The target is a HEAT repeat domain-containing protein from Sphingobacteriales.

Target sequence: MLSQQLLAKLISSTIGKAKVLELTSTITEQQFPLCDLIDLTFHPDKKIAFRASWILENVLMQNANAYVTDLPYLLHRFPEVNHASSQRHYANILTRLTSSKGHPDIKAALANINMEPVVEKLFDWMIDPKVLVAVKCSAAEALMHLSQRYDWITEELRNQLEFLMRNGTAALQARGKMILKKIQTKS

Starting nanobody, numbered sequentially along the chain: QVQLVESGGGLVQAGGSLRLSCAASGSLSDFSQIGWYRQAPGKQRDFLAVIYSNGYENYADSVKGRFTISRDNAKNTAYLQMNSLKVEDTAVYYCAARSPFGGTFDYWGQGTQVTVSS

The predicted pose of the binder on its target:
């Protein structure tokens, strides 16, 4: 039976994608508490925290609807994410959960949660020069999704994207132009 | 075969307090979430509070500040402390427990009546 202690031990050494998928399946099959996995993403050992975040992303990408009742805790902890390796996985999770194409039960659950602290953290990532471009792109996409609910996001997101694109790579400029076009067509 | 049994309901005057208990036949530590709901006659069942296996608590806005959820793993019991009760709190109160995987609560108690008089 998988426990939080055993999981921490298993991911304390280097693991690859195959092991991540194996552990993802084990977590689902053994009904491992998602809140305990979330807590491991904040483990003081950065390697354990990173690998737990990677597993968490896979669990939610495969089975997000099964964890609808864990969303209040996930979003409560999101503003505490500060490590670069965890930021990428959490940004991808937020982008997926906020998508308009997501499951209706997820959309309904999110509507009952005040996500303003999440919005503020996502903007913090966009403006922080130490945050990876891939994370900024995912954060911008999640913010675009959330602009349907929090209309003040649109102007601030436009300003931040235009600023980043002036100094950004061709990839950032292409992604930013796509997001800008999508937020301009919302009336 | 987990069974949940609520107790502690009854008649109480407005402004008063009441503590509900939810005794489990199995170990409460096996559940990722323990929650309290209520249902007034002719109304839908309302969420009140939930406590996660790691201790995180979440409350409905209508009861935040007045109700407190807790658990005692040694006694295999969860509690709902209800303060500053109002006539509008009159309902049947239900305890529910959720396994770590699944879209809804898996186990429900039979309910206990709370009646708040003016």
């Amino acid at each position: 039976m998988l426990s939080q202690q055993l999981l921490a031990k298993l991911i304390s050494s280097t693991i690859g994608k195959a092991k991540v998928l194996e552990l993802t399946s084990t977590i689902t099959e053994q009904q491992f508490p998602l809140c305990d996995l979330i807590d491991l993403t904040f483990h003081p050992d950065k390697k354990i925290a990173f690998r737990a975040s990677w597993i968490l992303e896979n669990v939610l990408m495969q089975n997000a609807n099964a964890y609808v009742t864990d969303l209040p805790y996930l979003l409560h902890r999101f503003p505490e994410v500060n490590h670069a390796s965890s930021q990428r996985h959490y940004a991808n999770i937020l982008t997926r959960l906020t998508s308009s194409k997501g499951h209706p039960d997820i959309k309904a659950a999110l509507a009952n949660i005040n996500m303003e602290p999440v919005v503020e953290k996502l903007f913090d990532w966009m403006i922080d020069p130490k945050v990876l471009v891939a994370v900024k792109c995912s954060a911008a996409e999640a913010l675009m999704h959330l602009s349907q609910r929090y209309d003040w996001i649109t102007e601030e997101l436009r300003n931040q994207l235009e600023f980043l694109m002036r100094n950004g790579t061709a990839a950032l400029q292409a992604r930013g132009k796509m997001i800008l076009k999508k937020i301009q067509t919302k009336s | 075969q987990v069974q949940l049994v609520e107790s502690g309901g009854g008649l109480v005057q407005a402004g008063g307090s009441l503590r509900l208990s939810c005794a489990a036949s199995g170990s409460l530590s096996d559940f990722s979430q323990i929650g309290w709901y209520r249902q007034a006659p002719g109304k839908q069942r309302d969420f009140l509070a939930v406590i996660y296996s790691n201790g995180y608590e979440n409350y409905a806005d209508s009861v935040k500040g007045r109700f407190t959820i807790s658990r005692d793993n040694a006694k295999n019991t969860a509690y709902l402390q209800m303060n500053s009760l109002k006539v509008e709190d009159t309902a049947v109160y239900y305890c529910a427990a959720r396994s770590p995987f699944g879209g809804t609560f898996d186990y429900w108690g039979q309910g206990t009546q709370v009646t708040v008089s003016s």

All structures and effects on binding come from evaluating computer-generated models, and none is measured.

The first variant combines Y52H in the binder's CDR2 with S99H in CDR3. Y52 hydrogen-bonds to the backbone of target T69 and rests against target Y73, while S99 grazes target Q31. There is reason to expect that the pair makes binding much weaker. The variant has no reliable placement on the target. A shorter histidine may miss the backbone that tyrosine reaches, though either change could be responsible.

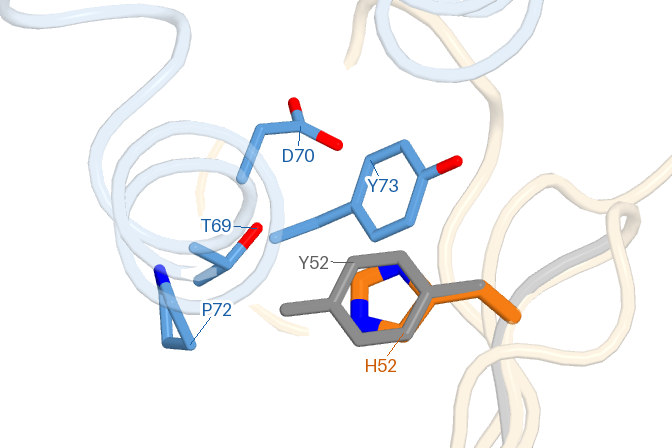
Y52H on the earlier pose near target T69 and Y73, with the old side chain gray, the new one orange and target residues blue. Here and below, any dashes link polar atoms that lie close in one sampled model; the description keeps to bonds found in a majority of the models.

Y52W alters the same tyrosine alone, with its links to target T69 and Y73. Predicted recognition of the target is far poorer, and the binding position becomes uncertain. Tryptophan is bulkier and has no hydroxyl, so an aromatic ring by itself is apparently not enough here.

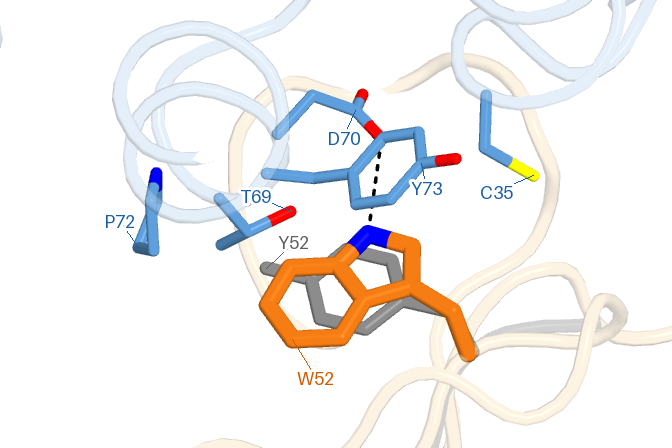
Y52W near target C35, T69 and Y73.

N54F and Y56V both lie in CDR2. N54 touches target C35 and hydrogen-bonds to target D39 and Y73, while Y56 lies against target Y73 and H76. The computed effect is strongly unfavorable, and no dependable complex emerges. Phenylalanine cannot form asparagine's hydrogen bonds and valine offers less surface than tyrosine, so both may contribute.

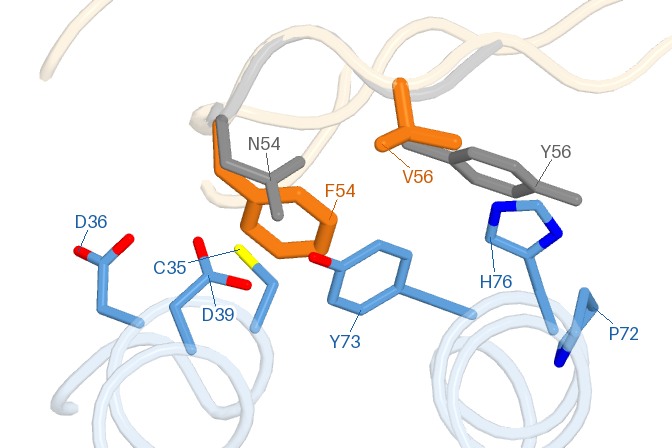
N54F and Y56V on the earlier pose near target D39, Y73 and H76.

Next come Q33S in CDR1 and Y56F. Binder Q33 presses against target T69 and hydrogen-bonds to it, including its backbone, and Y56 covers target Y73 and H76. These changes are expected to weaken binding greatly. The model cannot place the binder with confidence. Serine may be too short to replace glutamine, but the missing hydroxyl at 56 cannot be excluded as a cause.

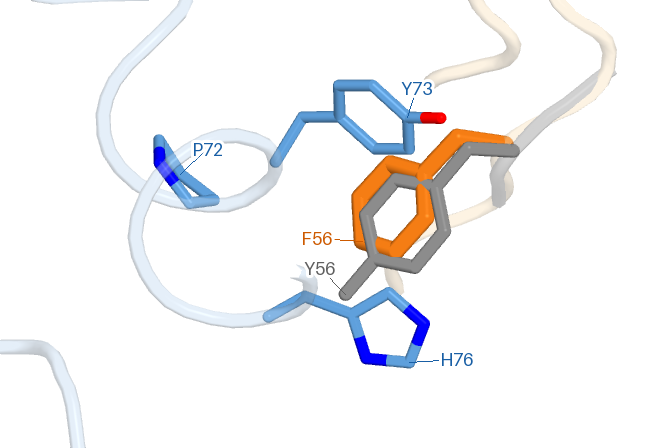
Y56F on the earlier pose near target Y73 and H76.

N58Y in CDR2 is paired with F101Y in CDR3. N58 only brushes target P72, and F101 sits against target T28 and Q31. Modelled recognition is far better, and this becomes the working design. Y58 now packs against P72, although Y101 makes little contact with Q31 and binder Q33 loses its bond to the T69 backbone. Aromatic rings stack well on proline, which may explain the gain, but the two changes cannot be credited separately.

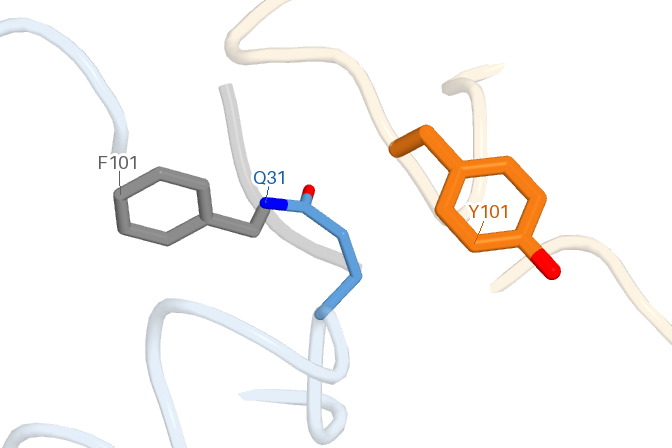
F101Y near target Q31, with the old binder laid onto the new pose.

The following variant carries Y52M and, in CDR3, G103Y. Y52 now contacts target C35, D70 and Y73 while bonding to the T69 backbone, and G103 skims target Q31, A66 and Y67. The prediction is highly unfavorable, with no trustworthy binding arrangement. Methionine lacks both ring and hydroxyl, and a tyrosine at 103 may crowd the loop.

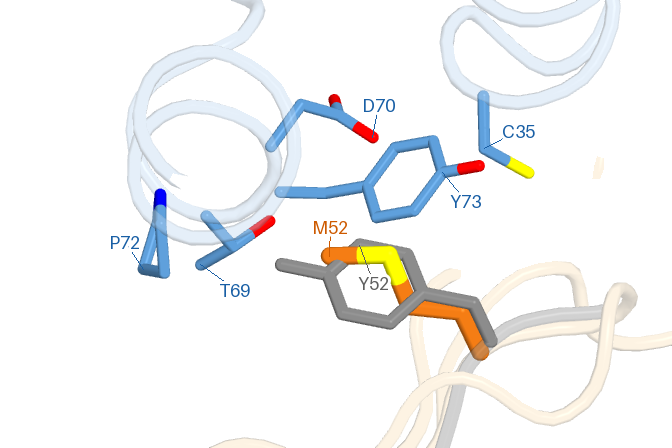
Y52M near target C35, T69, D70 and Y73.

Y52P comes with P100L in CDR3. Y52 holds those same contacts, whereas P100 lies lightly against target Q30 and Q31. Binding is expected to be much weaker, and the binder's location is unresolved. Proline removes the tyrosine's reach and may distort CDR2, leaving the leucine's effect unknown.

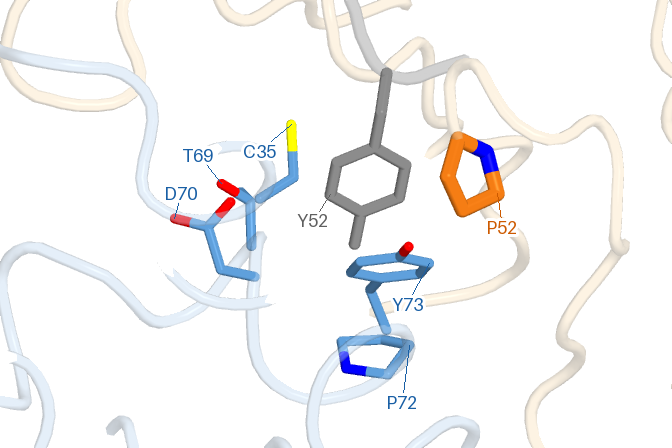
Y52P near target C35, T69, D70 and Y73.

N54F returns alongside R98L in CDR3. N54 bonds to target D39 and Y73, while R98 bonds to the backbone of target A66 and forms a salt bridge with target D70. Predicted recognition is far poorer, without a convincing docked structure. Both changes put hydrophobic groups opposite acidic residues, probably leaving those charges short of partners.

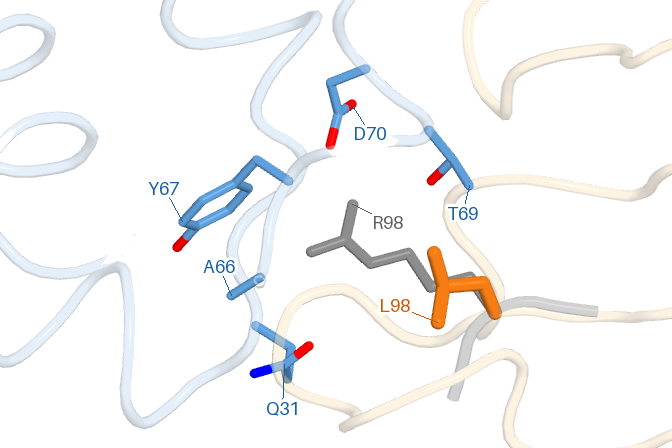
R98L on the earlier pose near target A66, T69 and D70.

R98K alone changes the arginine that engages target A66 and D70. The computed effect is favorable, and K98 joins the working design. Lysine lies against target T69 in place of those bonds, and binder P100 gains contact with target P33. A slimmer side chain that keeps the positive charge may let CDR3 settle better, though the contacts do not fully explain the gain.

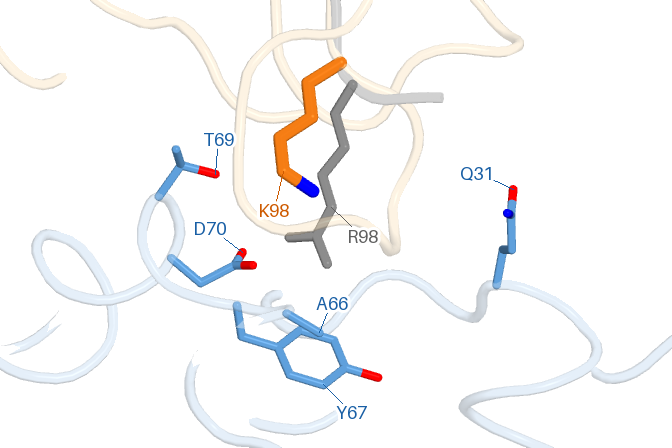
R98K near target A66, T69 and D70.

Y58I is combined with G102D in CDR3. Y58 rests on target P72, and G102 forms a hydrogen bond with target A66, backbone to backbone. There is reason to expect much weaker binding. No placement is well supported. Isoleucine gives up the flat ring, and aspartate may disturb a loop shape that glycine permits.

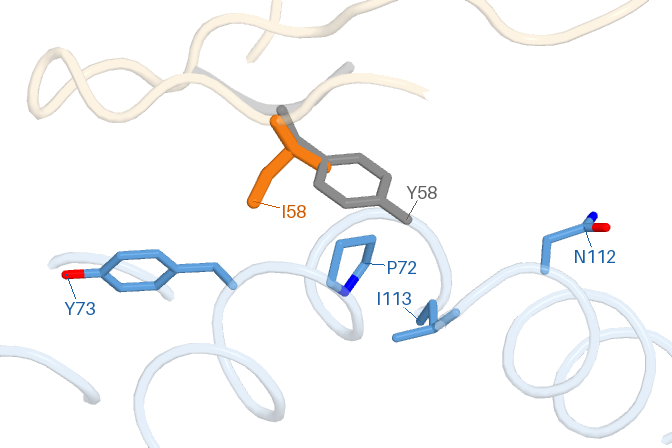
Y58I near target P72 and Y73.

Y101W and F105V both alter CDR3. In the working design, Y101 contacts target T28, Q31, A66 and Y67 and hydrogen-bonds to target N63, while F105 leans on target T69. Modelled recognition is poorer. W101 merely grazes Q31 and V105 keeps no consistent contact, suggesting that tryptophan fits the tyrosine's site badly, that valine is too short, or both.

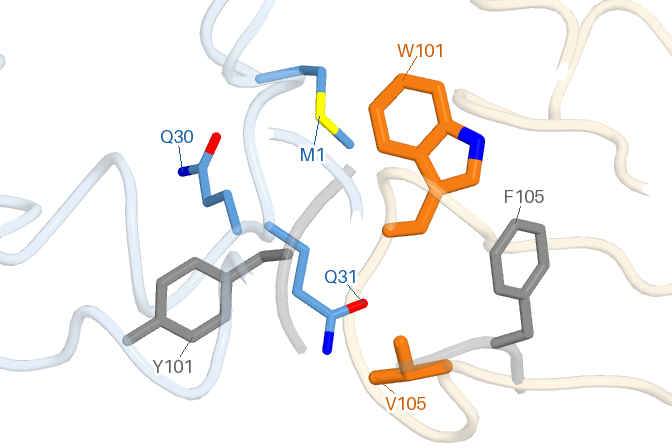
Y101W and F105V with target M1, Q30 and Q31, the old binder laid onto the new pose.

S53D changes a CDR2 serine that lightly touches target P33 and C35. The predicted effect is strongly unfavorable. D53 sits close to target D36, and repulsion between the two is the likely cause. Binder K98 gains a salt bridge with target D70, but binder P100 loses its contact with P33.

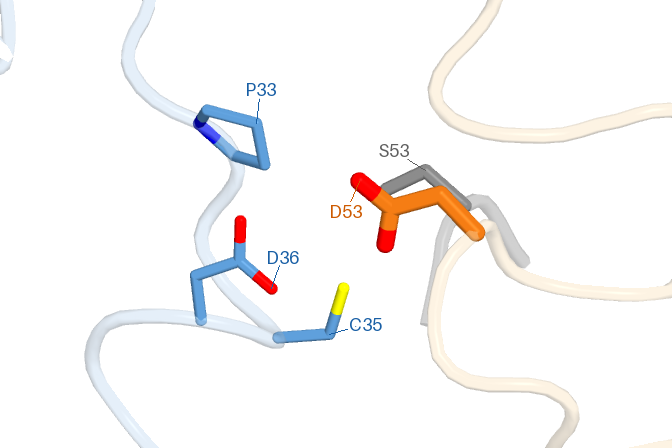
S53D near target P33, C35 and D36.

S53H is paired with P100G. S53 has only its light contacts with target P33 and C35, while P100 lies against target Q31 and P33. The pair is expected to strengthen binding, and both enter the working design. H53 packs against P33 and hydrogen-bonds to target D36, and the G100 backbone bonds to Q31. Binder K98 also gains a bond to target T69, and binder S99 settles against Q31. Histidine plausibly complements the acid while glycine frees the loop, but their shares are unknown.

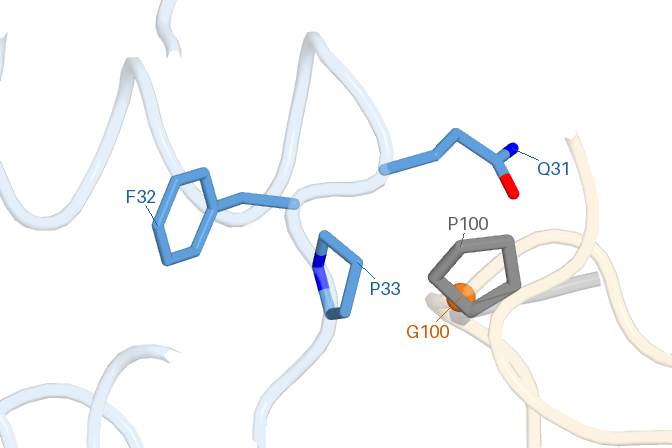
P100G near target Q31, F32 and P33.

Y58E and G102R replace the ring on target P72 and the glycine bonded to target A66. Predicted recognition is far poorer. E58 makes no lasting contact and R102 only skims A66. Binder Q33 regains its bond to the target T69 backbone, but binder K98, Y101 and F105 lose contacts with target A66, Y67 and T69, respectively. That pattern suggests a displaced CDR3 on top of the lost ring.

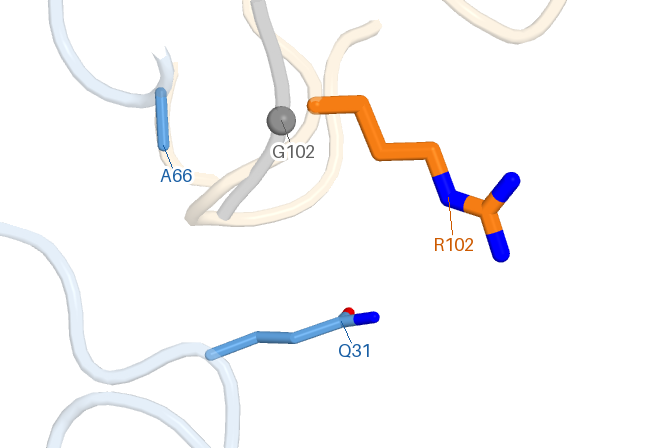
G102R near target Q31 and A66.

G102Y alone changes the glycine that pairs with the backbone of target A66. The computed effect is very unfavorable. Y102 touches A66 without that hydrogen bond, and binder K98 loses its own bond there. Binder S32 and S99 let go of target P33 and Q31, although binder Y56 reaches target P72. The close backbone approach probably depends on having no side chain at 102.

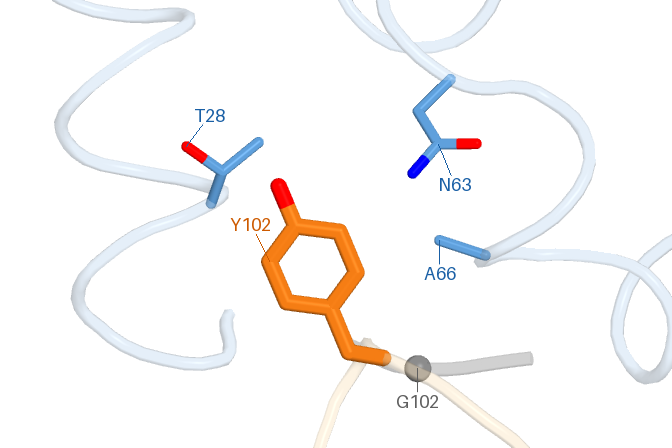
G102Y near target T28, N63 and A66.

Y52K comes with Y101A. Y52 spans target C35, T69, D70 and Y73, while Y101 contacts target T28, A66 and Y67 and bonds to target Q31 and N63. Much weaker binding is expected, and the model offers no credible placement. Removing two well-connected rings likely costs more than a lysine near D70 could repay.

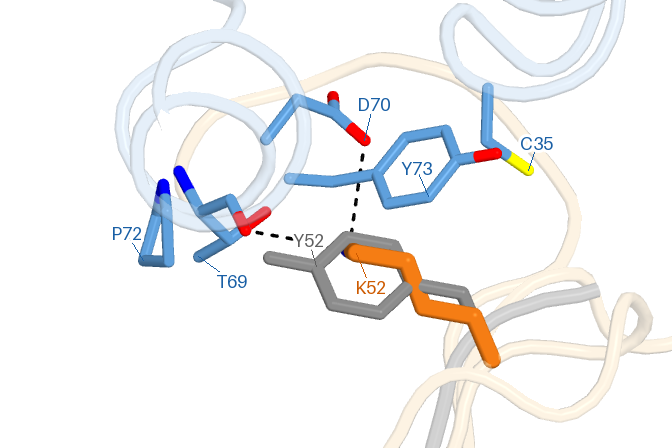
Y52K near target C35, T69, D70 and Y73.

Y52S and Y58S replace the tyrosine bonded to the target T69 backbone and the one on target P72. Modelled recognition is far poorer. S52 retains only target C35, and S58 scarcely reaches P72. Binder Q33 trades its bond to target D70 for one to the T69 backbone, binder Y56 gains P72, and binder S99 loses target Q31. A hydroxyl without the ring's length and surface seems insufficient.

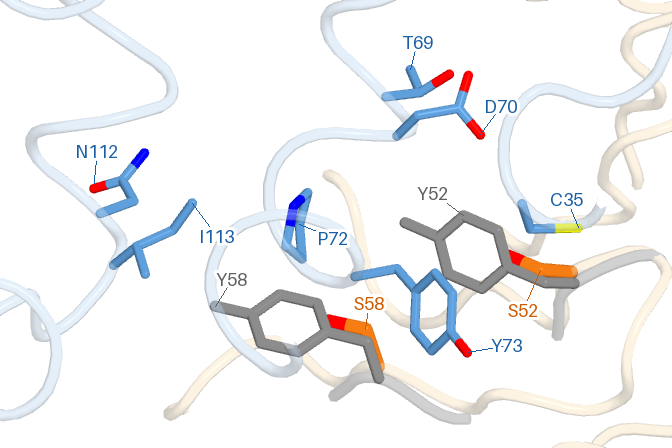
Y52S and Y58S near target C35, T69, P72 and Y73.

The best design carries S53H, N58Y, R98K, P100G and F101Y. It is predicted to bind far better than the start, and its interface is modelled with confidence.

Final sequence: QVQLVESGGGLVQAGGSLRLSCAASGSLSDFSQIGWYRQAPGKQRDFLAVIYHNGYEYYADSVKGRFTISRDNAKNTAYLQMNSLKVEDTAVYYCAAKSGYGGTFDYWGQGTQVTVSS

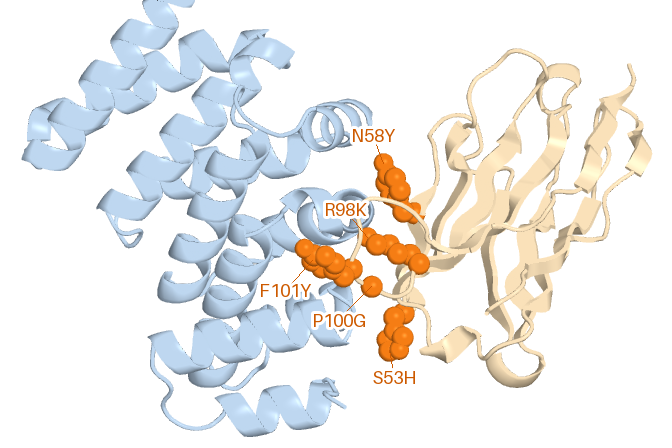
The final complex, with the target pale blue, the binder pale orange and the changed side chains as orange spheres.

For this target, the predictions favor binder tyrosines at 52 against target C35, T69, D70 and Y73, at 56 against target Y73 and H76, at 58 on target P72, and at 101 among target T28, N63, A66 and Y67. Binder F105 adds a ring against target T69. Of these positions, only 52 is tested alone.

The target's acidic residues appear to want hydrogen-bond donors or positive charge: binder H53 for D36, N54 for D39, and Q33 and K98 for D70, with lysine preferred over arginine. Glycines at binder 100 and 102 suit close backbone contacts with target Q31 and A66.

The predictions argue most directly against an acid at binder 53, a bulky side chain at 102 and replacement of Y52. Paired changes also caution against hydrophobic residues at 54 and 98 and against removing the other aromatic rings.